The target is AriR, a two-component-system connector protein from Enterobacteriaceae.

Target sequence: MTQLISNTSEIHTGHASQALSDYIRSSGDRHAEENAAISQAITAILSANKSVSNKAIILWLVDALETTDDVVMCDVYRNALEIVVGHTMDDI

Starting nanobody (VHH), numbered sequentially along the chain: QLQLVESGGGLVQAGGSLRLSCTASGSSRAMGWFRQGPGKEREFVAVIAVRTGAPYYVDSVKGRFTISRDNAKNTLYLQMNSLKSEDTAVYYCAAITDDDWDGWYWGKGTRVTVSS

Predicted complex (target, then binder):
């Protein structure tokens, strides 16, 4: 658990965000590239003066998947997307 | 508000195939399939980016499942081959749009049961 703590403090706006925050905080280095991609999305959303939500993160990842030609980064973004949608328990 | 209607679920023997369909009432940025097995959390299966058509899958279904979309019919498909008992689940069509809704739109689900 090294460089994601500051970004996880920004995800405390809802229960779905709480589940994602708890996952990032506990995962350590096992999914470092995927957690970094999620942190990049959060940083971009906050820089645009938007509220952080699981939908906002998912849309950022979808946009990244649509624009990235690098096979390795596409796999990272896909795995990051799986993490975010897997922690979306209360959307409905 | 987007409506999603799934069809194609049923009972199939292990090793068999099914094709799921999902018709959407409007446009979206991404569409996908999720599933929830007995006593399990809902899990991601596959997603397709609508603009590029690029598909992405969870590792457990790669090589067996194919997600696709027919733009003219606004219909999402999941072709499921080489089915296993662990694929037994309710399969949900899901979509994300550009509207103010803060979540996925979900269909009602279609049940797939794989018998051994």

All structures and binding outcomes here are predictions from modeled complexes, and none was measured.

## Design 1: D99Q

The first mutation replaced Asp99, in the nanobody's CDR3 loop, with a longer, neutral glutamine. The starting design could not be placed reliably on AriR, so the aspartate's contacts were unknown. D99Q was predicted to be detrimental to binding. The variant's placement was also uncertain, and the starting design remained the parent, the best design so far on which new mutations were made.

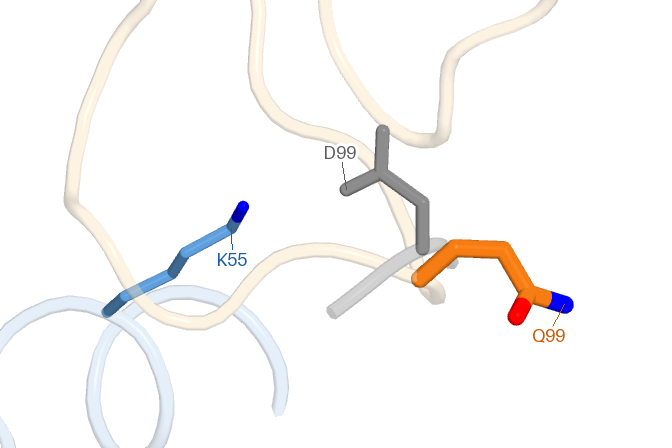
D99Q near the target's Lys55, with the old side chain in gray, the new one in orange and target residues in blue. Here and below, any dashes link polar atoms that lie close in one sampled model; the text counts only contacts that most of the models share.

## Design 2: R29A

Arg29, a CDR1 residue with no established partners, was trimmed to alanine. Against the parent, the prediction for R29A came out worse. Losing a long, positively charged side chain may have mattered, but there was no dependable complex in which to check.

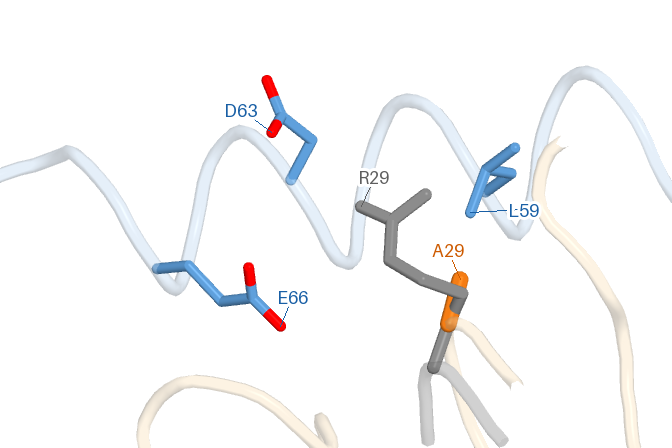
R29A beside the target's Leu59, Asp63 and Glu66.

## Design 3: R51N/G103K

This design removed a positive charge at Arg51 in CDR2 and added one at Gly103 in CDR3, neither of which had known contacts. Its predicted affinity was lower than the parent's. The binding mode stayed unresolved, and the two mutations' effects could not be separated.

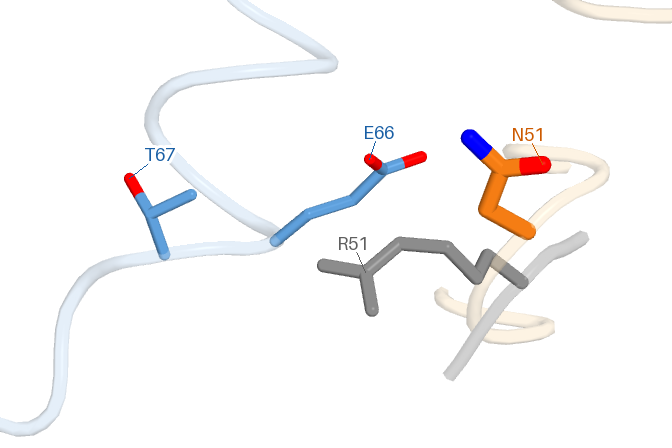
R51N near the target's Glu66 and Thr67.

## Design 4: A30Y

Ala30 in CDR1, whose surroundings on the target were also unknown, became tyrosine. With A30Y, the modeled complex seemed more loosely bound. The large ring may have been hard to accommodate, although the structure was too uncertain to show this.

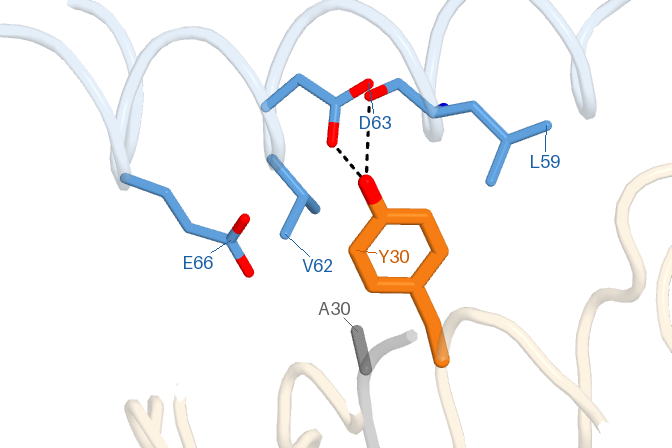
A30Y with the target's Leu59, Val62, Asp63 and Glu66.

## Design 5: R29F

The binder's Arg29, still without assignable contacts, was changed to phenylalanine. Binding dropped, according to the model, and no trustworthy placement emerged. Since neither a small nor a bulky nonpolar residue could stand in for arginine, its charge probably counted.

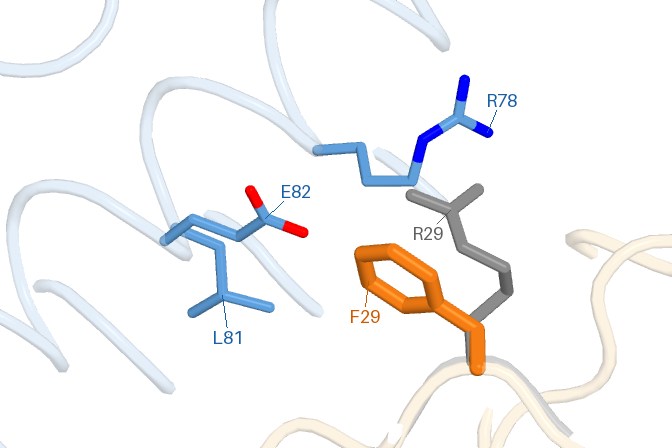
R29F near the target's Arg78, Leu81 and Glu82, with the old binder laid onto the new pose.

## Design 6: W101Y

Trp101 in CDR3, whose contacts were likewise undefined, was exchanged for the smaller aromatic tyrosine. The binder bearing W101Y outperformed the parent in the prediction and took its place.

The nanobody now had a credible position on AriR, with a backbone hydrogen bond between Tyr101 and the target's Lys55. Tyrosine may have helped indirectly, letting the loop settle where tryptophan was too bulky.

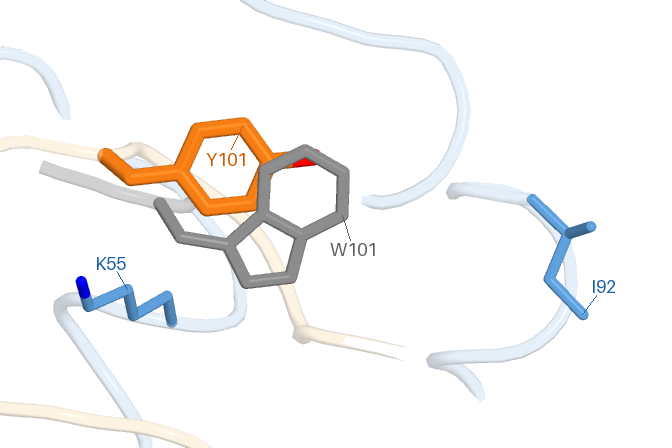
W101Y beside the target's Lys55 and Ile92.

## Design 7: D102S

In the new parent, Asp102 hydrogen-bonded to Ser53 in a loop of the target. Changing it to serine was predicted to be highly detrimental to binding, and the nanobody could no longer be placed with confidence. Serine can hydrogen-bond too, but it may have lacked the reach or failed to support the shape of CDR3.

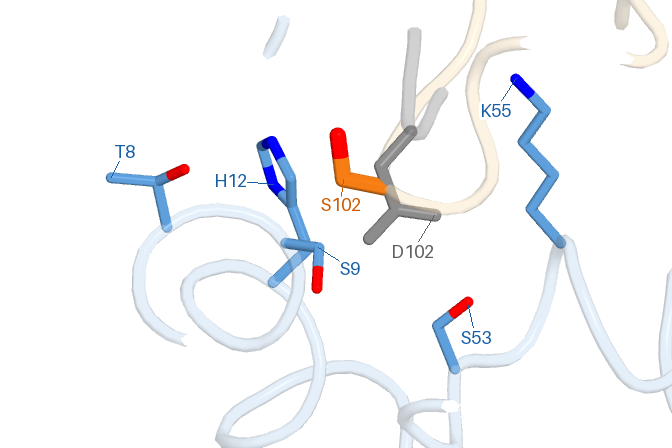
D102S with the target's Thr8, Ser9, His12, Ser53 and Lys55.

## Design 8: D99E

The binder's Asp99 held the target's Lys55 through a salt bridge and a backbone hydrogen bond. D99E, which kept the charge and added one methylene group, was computed to be worse than the parent. The binding mode became uncertain again. Glutamate and glutamine had now both fallen short, suggesting that aspartate's short length mattered.

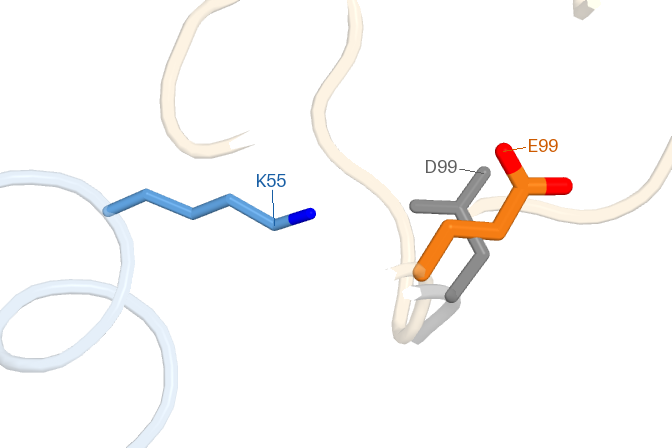
D99E next to the target's Lys55.

## Design 9: Y101H/G103Y

Two CDR3 residues changed together: Tyr101, with its backbone hydrogen bond to the target's Lys55, became histidine, and Gly103, which only grazed that lysine, became tyrosine. Predicted affinity was lower than the parent's, and no reliable complex formed in the model. The loop may have needed glycine's flexibility or small size, but the paired change left the cause open.

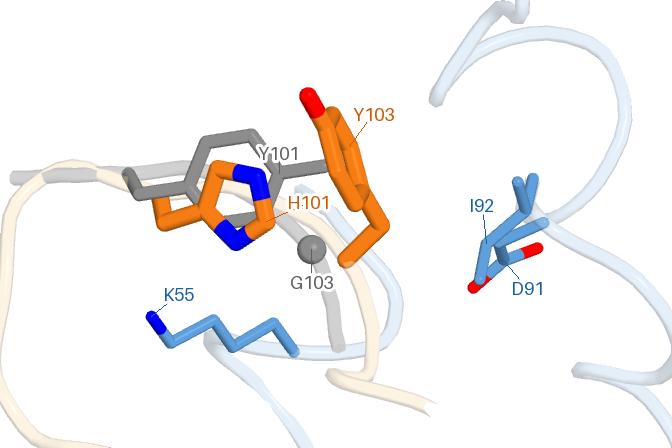
Y101H/G103Y with the target's Lys55, Asp91 and Ile92.

## Design 10: A49L

Ala49, near the start of CDR2, made no consistent contact with AriR and was enlarged to leucine. With A49L, the modeled complex seemed much more tightly bound, and this design became the parent.

Leu49 packed against the target's Leu65 and Leu81, both in helices. The likely explanation is that leucine reached a hydrophobic patch that alanine was too short to cover, shielding it from water.

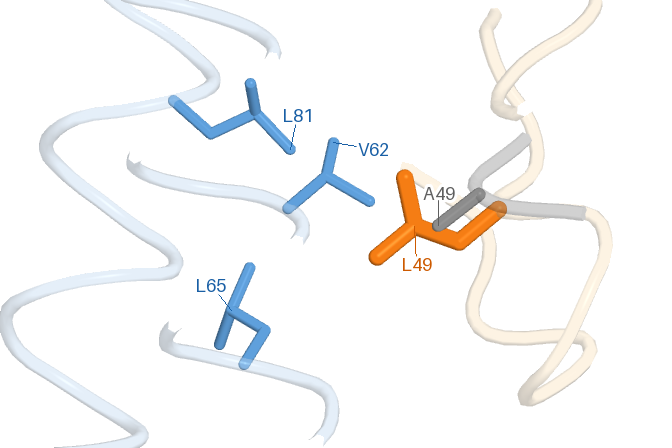
A49L with the target's Val62, Leu65 and Leu81.

## Design 11: A30L/D100E

Ala30 in CDR1 became leucine and Asp100 in CDR3 became glutamate. Neither had been in steady contact with the target. Binding rose, according to the model, and both mutations were carried forward.

Leu30 brushed the target's Ile58, Val62, Leu81 and Val85, while Glu100 found no lasting partner. Elsewhere, the binder's Trp106 gained packing against the target's Thr88, and its Ile96 lost contact with the target's Ile58. Leucine may have fitted this hydrophobic surface better than small alanine or bulky tyrosine, though neither mutation was tested alone.

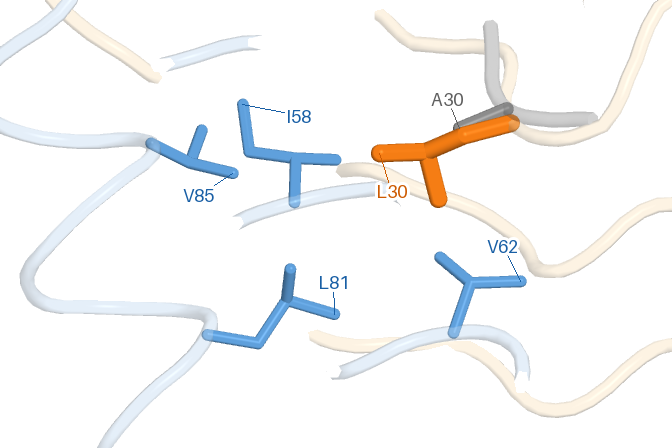
A30L among the target's Ile58, Val62, Leu81 and Val85.

## Design 12: E100Y

The binder's Glu100, which had no regular partner on AriR, was replaced by tyrosine. The binder bearing E100Y performed like the parent in the prediction and was not kept. Tyr100 did not engage the target either, although nearby Asp102 picked up packing against the target's His15. Tolerance of such different chemistry suggested that side chain 100 contributed little.

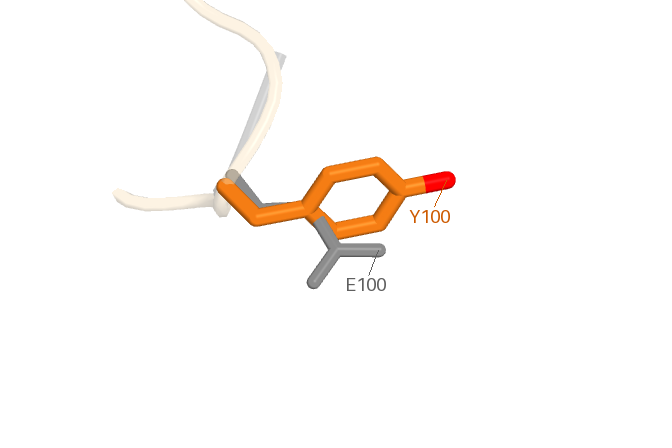
E100Y, with no target residue close enough to be drawn.

## Design 13: D102P

The binder's Asp102, still hydrogen-bonded to the target's Ser53, became proline. D102P was predicted to be neutral for binding, so the parent stayed.

Pro102 gave up the hydrogen bond and only skimmed the target's Lys55, implying that the bond was dispensable here. The contacts did not explain why serine had been so costly. Perhaps proline preserved a loop shape that serine could not, or this later parent was more forgiving.

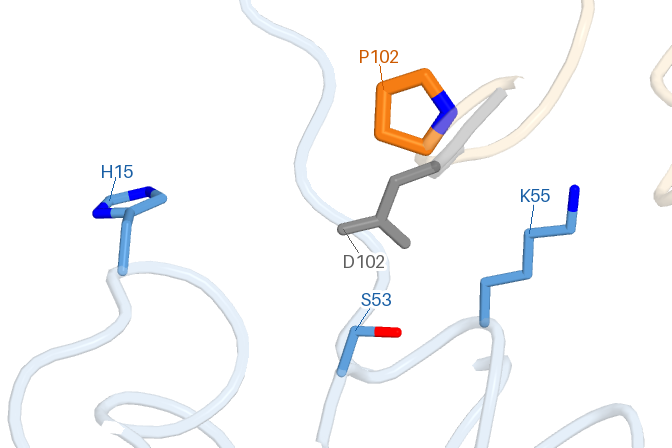
D102P with the target's His15, Ser53 and Lys55.

## Design 14: R29H

In this parent, Arg29 lay against the target's Leu59 and formed salt bridges with Asp63 and Glu66 on the same helix. Replacing it with histidine gave a far worse prediction.

His29 kept the packing on Leu59 but made neither salt bridge. Histidine is shorter and mostly uncharged at neutral pH. A need for a long, positive side chain would explain this result along with those for alanine and phenylalanine.

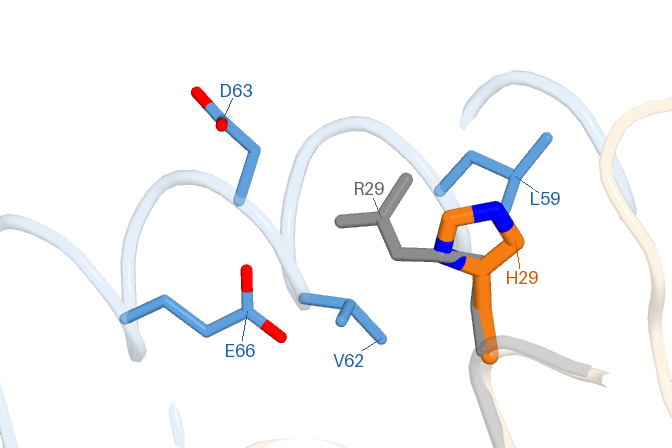
R29H beside the target's Leu59, Val62, Asp63 and Glu66.

## Design 15: L49I/D99N

The binder's Leu49, resting on the target's Leu65, became isoleucine, while its Asp99, paired with the target's Lys55, became asparagine. Predicted affinity was lower than the parent's.

Ile49 packed against the target's Val62, Leu65 and Glu66, and Asn99 kept the backbone hydrogen bond but lost the salt bridge. Other CDR3 contacts shifted: Tyr101, Asp102 and Trp104 let go of the target's Lys55, Ser53 and Val85, respectively, while Ile96 regained Ile58 and Asp102 made a backbone bond with Lys55. The missing charge was a plausible cause, but isoleucine's different branching could also have contributed.

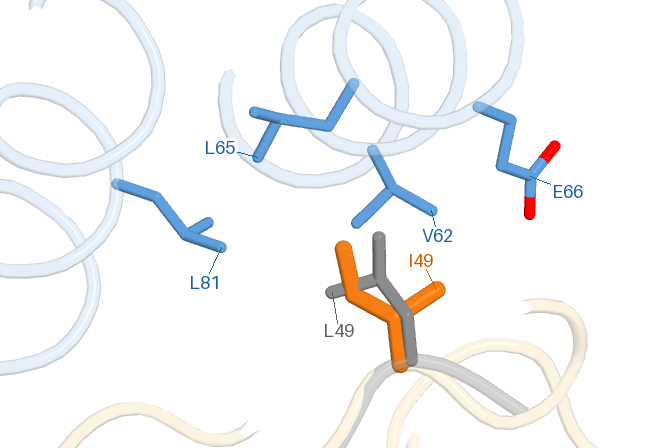
L49I with the target's Val62, Leu65, Glu66 and Leu81.

## Design 16: Y101L

The binder's Tyr101, linked to the target's Lys55 by a backbone hydrogen bond, was changed to leucine. Modeled binding dropped sharply.

Leu101 had no stable contact with AriR. The binder also lost the Asp99 salt bridge, the Asp102 bond to the target's Ser53 and the Trp104 packing on its Val85. New contacts from Ile96 to the target's Ile58 and from Asp102 to its Lys55 did not compensate. The ring at position 101 may therefore have helped organize the whole loop.

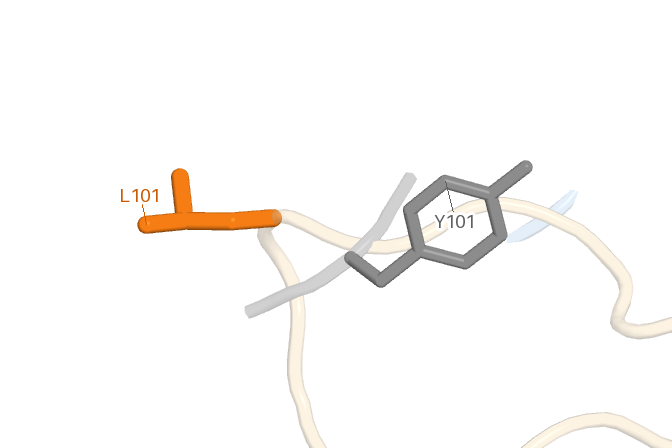
Y101L, with no target residue near enough to be shown.

## Design 17: D98E

Asp98 in CDR3, in only glancing contact with the target's Lys55 and Leu59, was lengthened to glutamate. With D98E, the modeled complex seemed just as tightly bound, and the parent was retained. Glu98 made light contact with Lys55 alone, consistent with a peripheral position that had room for a conservative change.

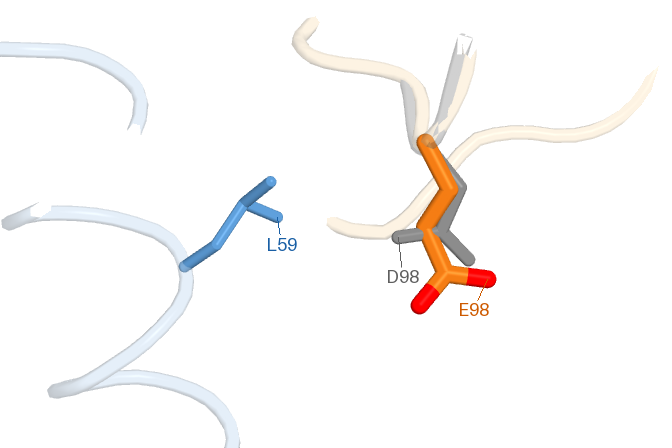
D98E near the target's Leu59.

## Design 18: E100D/Y101H

The binder's Glu100, with no steady partner, reverted to aspartate, and its Tyr101, backbone-bonded to the target's Lys55, became histidine. Binding held steady, according to the model, and the parent was unchanged.

His101 preserved the backbone bond, and Asp100 lightly touched the same lysine. The binder's Ile96 regained the target's Ile58, while its Asp102 lost the bond to Ser53. Histidine's polar ring apparently could stand in for tyrosine's. That cast suspicion on G103Y in design 9, although the parents differed.

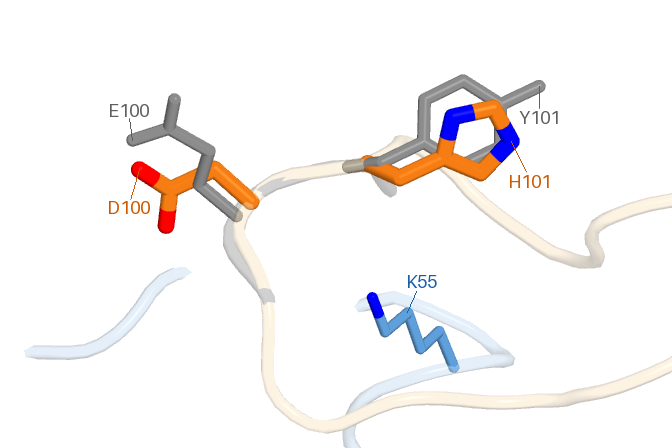
E100D/Y101H beside the target's Lys55.

## What AriR wants from a binder

The best design overall was design 11, carrying A30L/A49L/D100E/W101Y. It was predicted to bind far better than the starting nanobody, with moderate confidence in the modeled interface.

Final sequence: QLQLVESGGGLVQAGGSLRLSCTASGSSRLMGWFRQGPGKEREFVAVILVRTGAPYYVDSVKGRFTISRDNAKNTLYLQMNSLKSEDTAVYYCAAITDDEYDGWYWGKGTRVTVSS

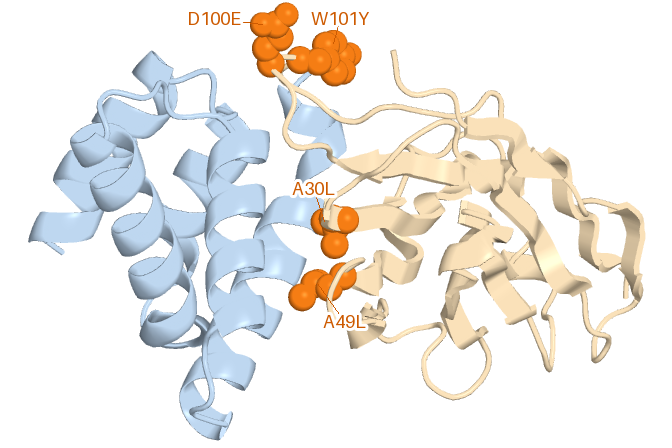
The whole final complex, with AriR in pale blue, the nanobody in pale orange and the side chains that differ from the start as orange spheres.

The predictions favor a binder that covers the hydrophobic surface of AriR's helices. Leucine at binder position 49, against the target's Leu65, gave the largest predicted gain from a single mutation, and leucine at 30 was part of a favorable pair. The binder's Phe34, Phe44, Trp104 and Trp106 covered the area around the target's Val85 and Thr88, and its Tyr56 lay against Arg78 and Leu81, though these aromatic residues were never varied.

They also favor matching charges beside that surface. Arginine at binder position 29 reached the target's Asp63 and Glu66, and the binder's Arg51 also paired with Glu66. CDR3 gathered around the target's Lys55, with backbone hydrogen bonds at Thr97, Asp99 and Tyr101. Here the preference was for a short acidic side chain at 99 and a single polar aromatic ring at 101, either tyrosine or probably histidine.

The predictions argue against replacing the binder's Arg29, lengthening or neutralizing Asp99, and placing tyrosine at 30, leucine or tryptophan at 101, or serine at 102. Large residues at 103 were suspect, but were tested only alongside other mutations. Position 100 looked the most forgiving, and glutamate at 98 and proline at 102 were tolerated without a predicted gain.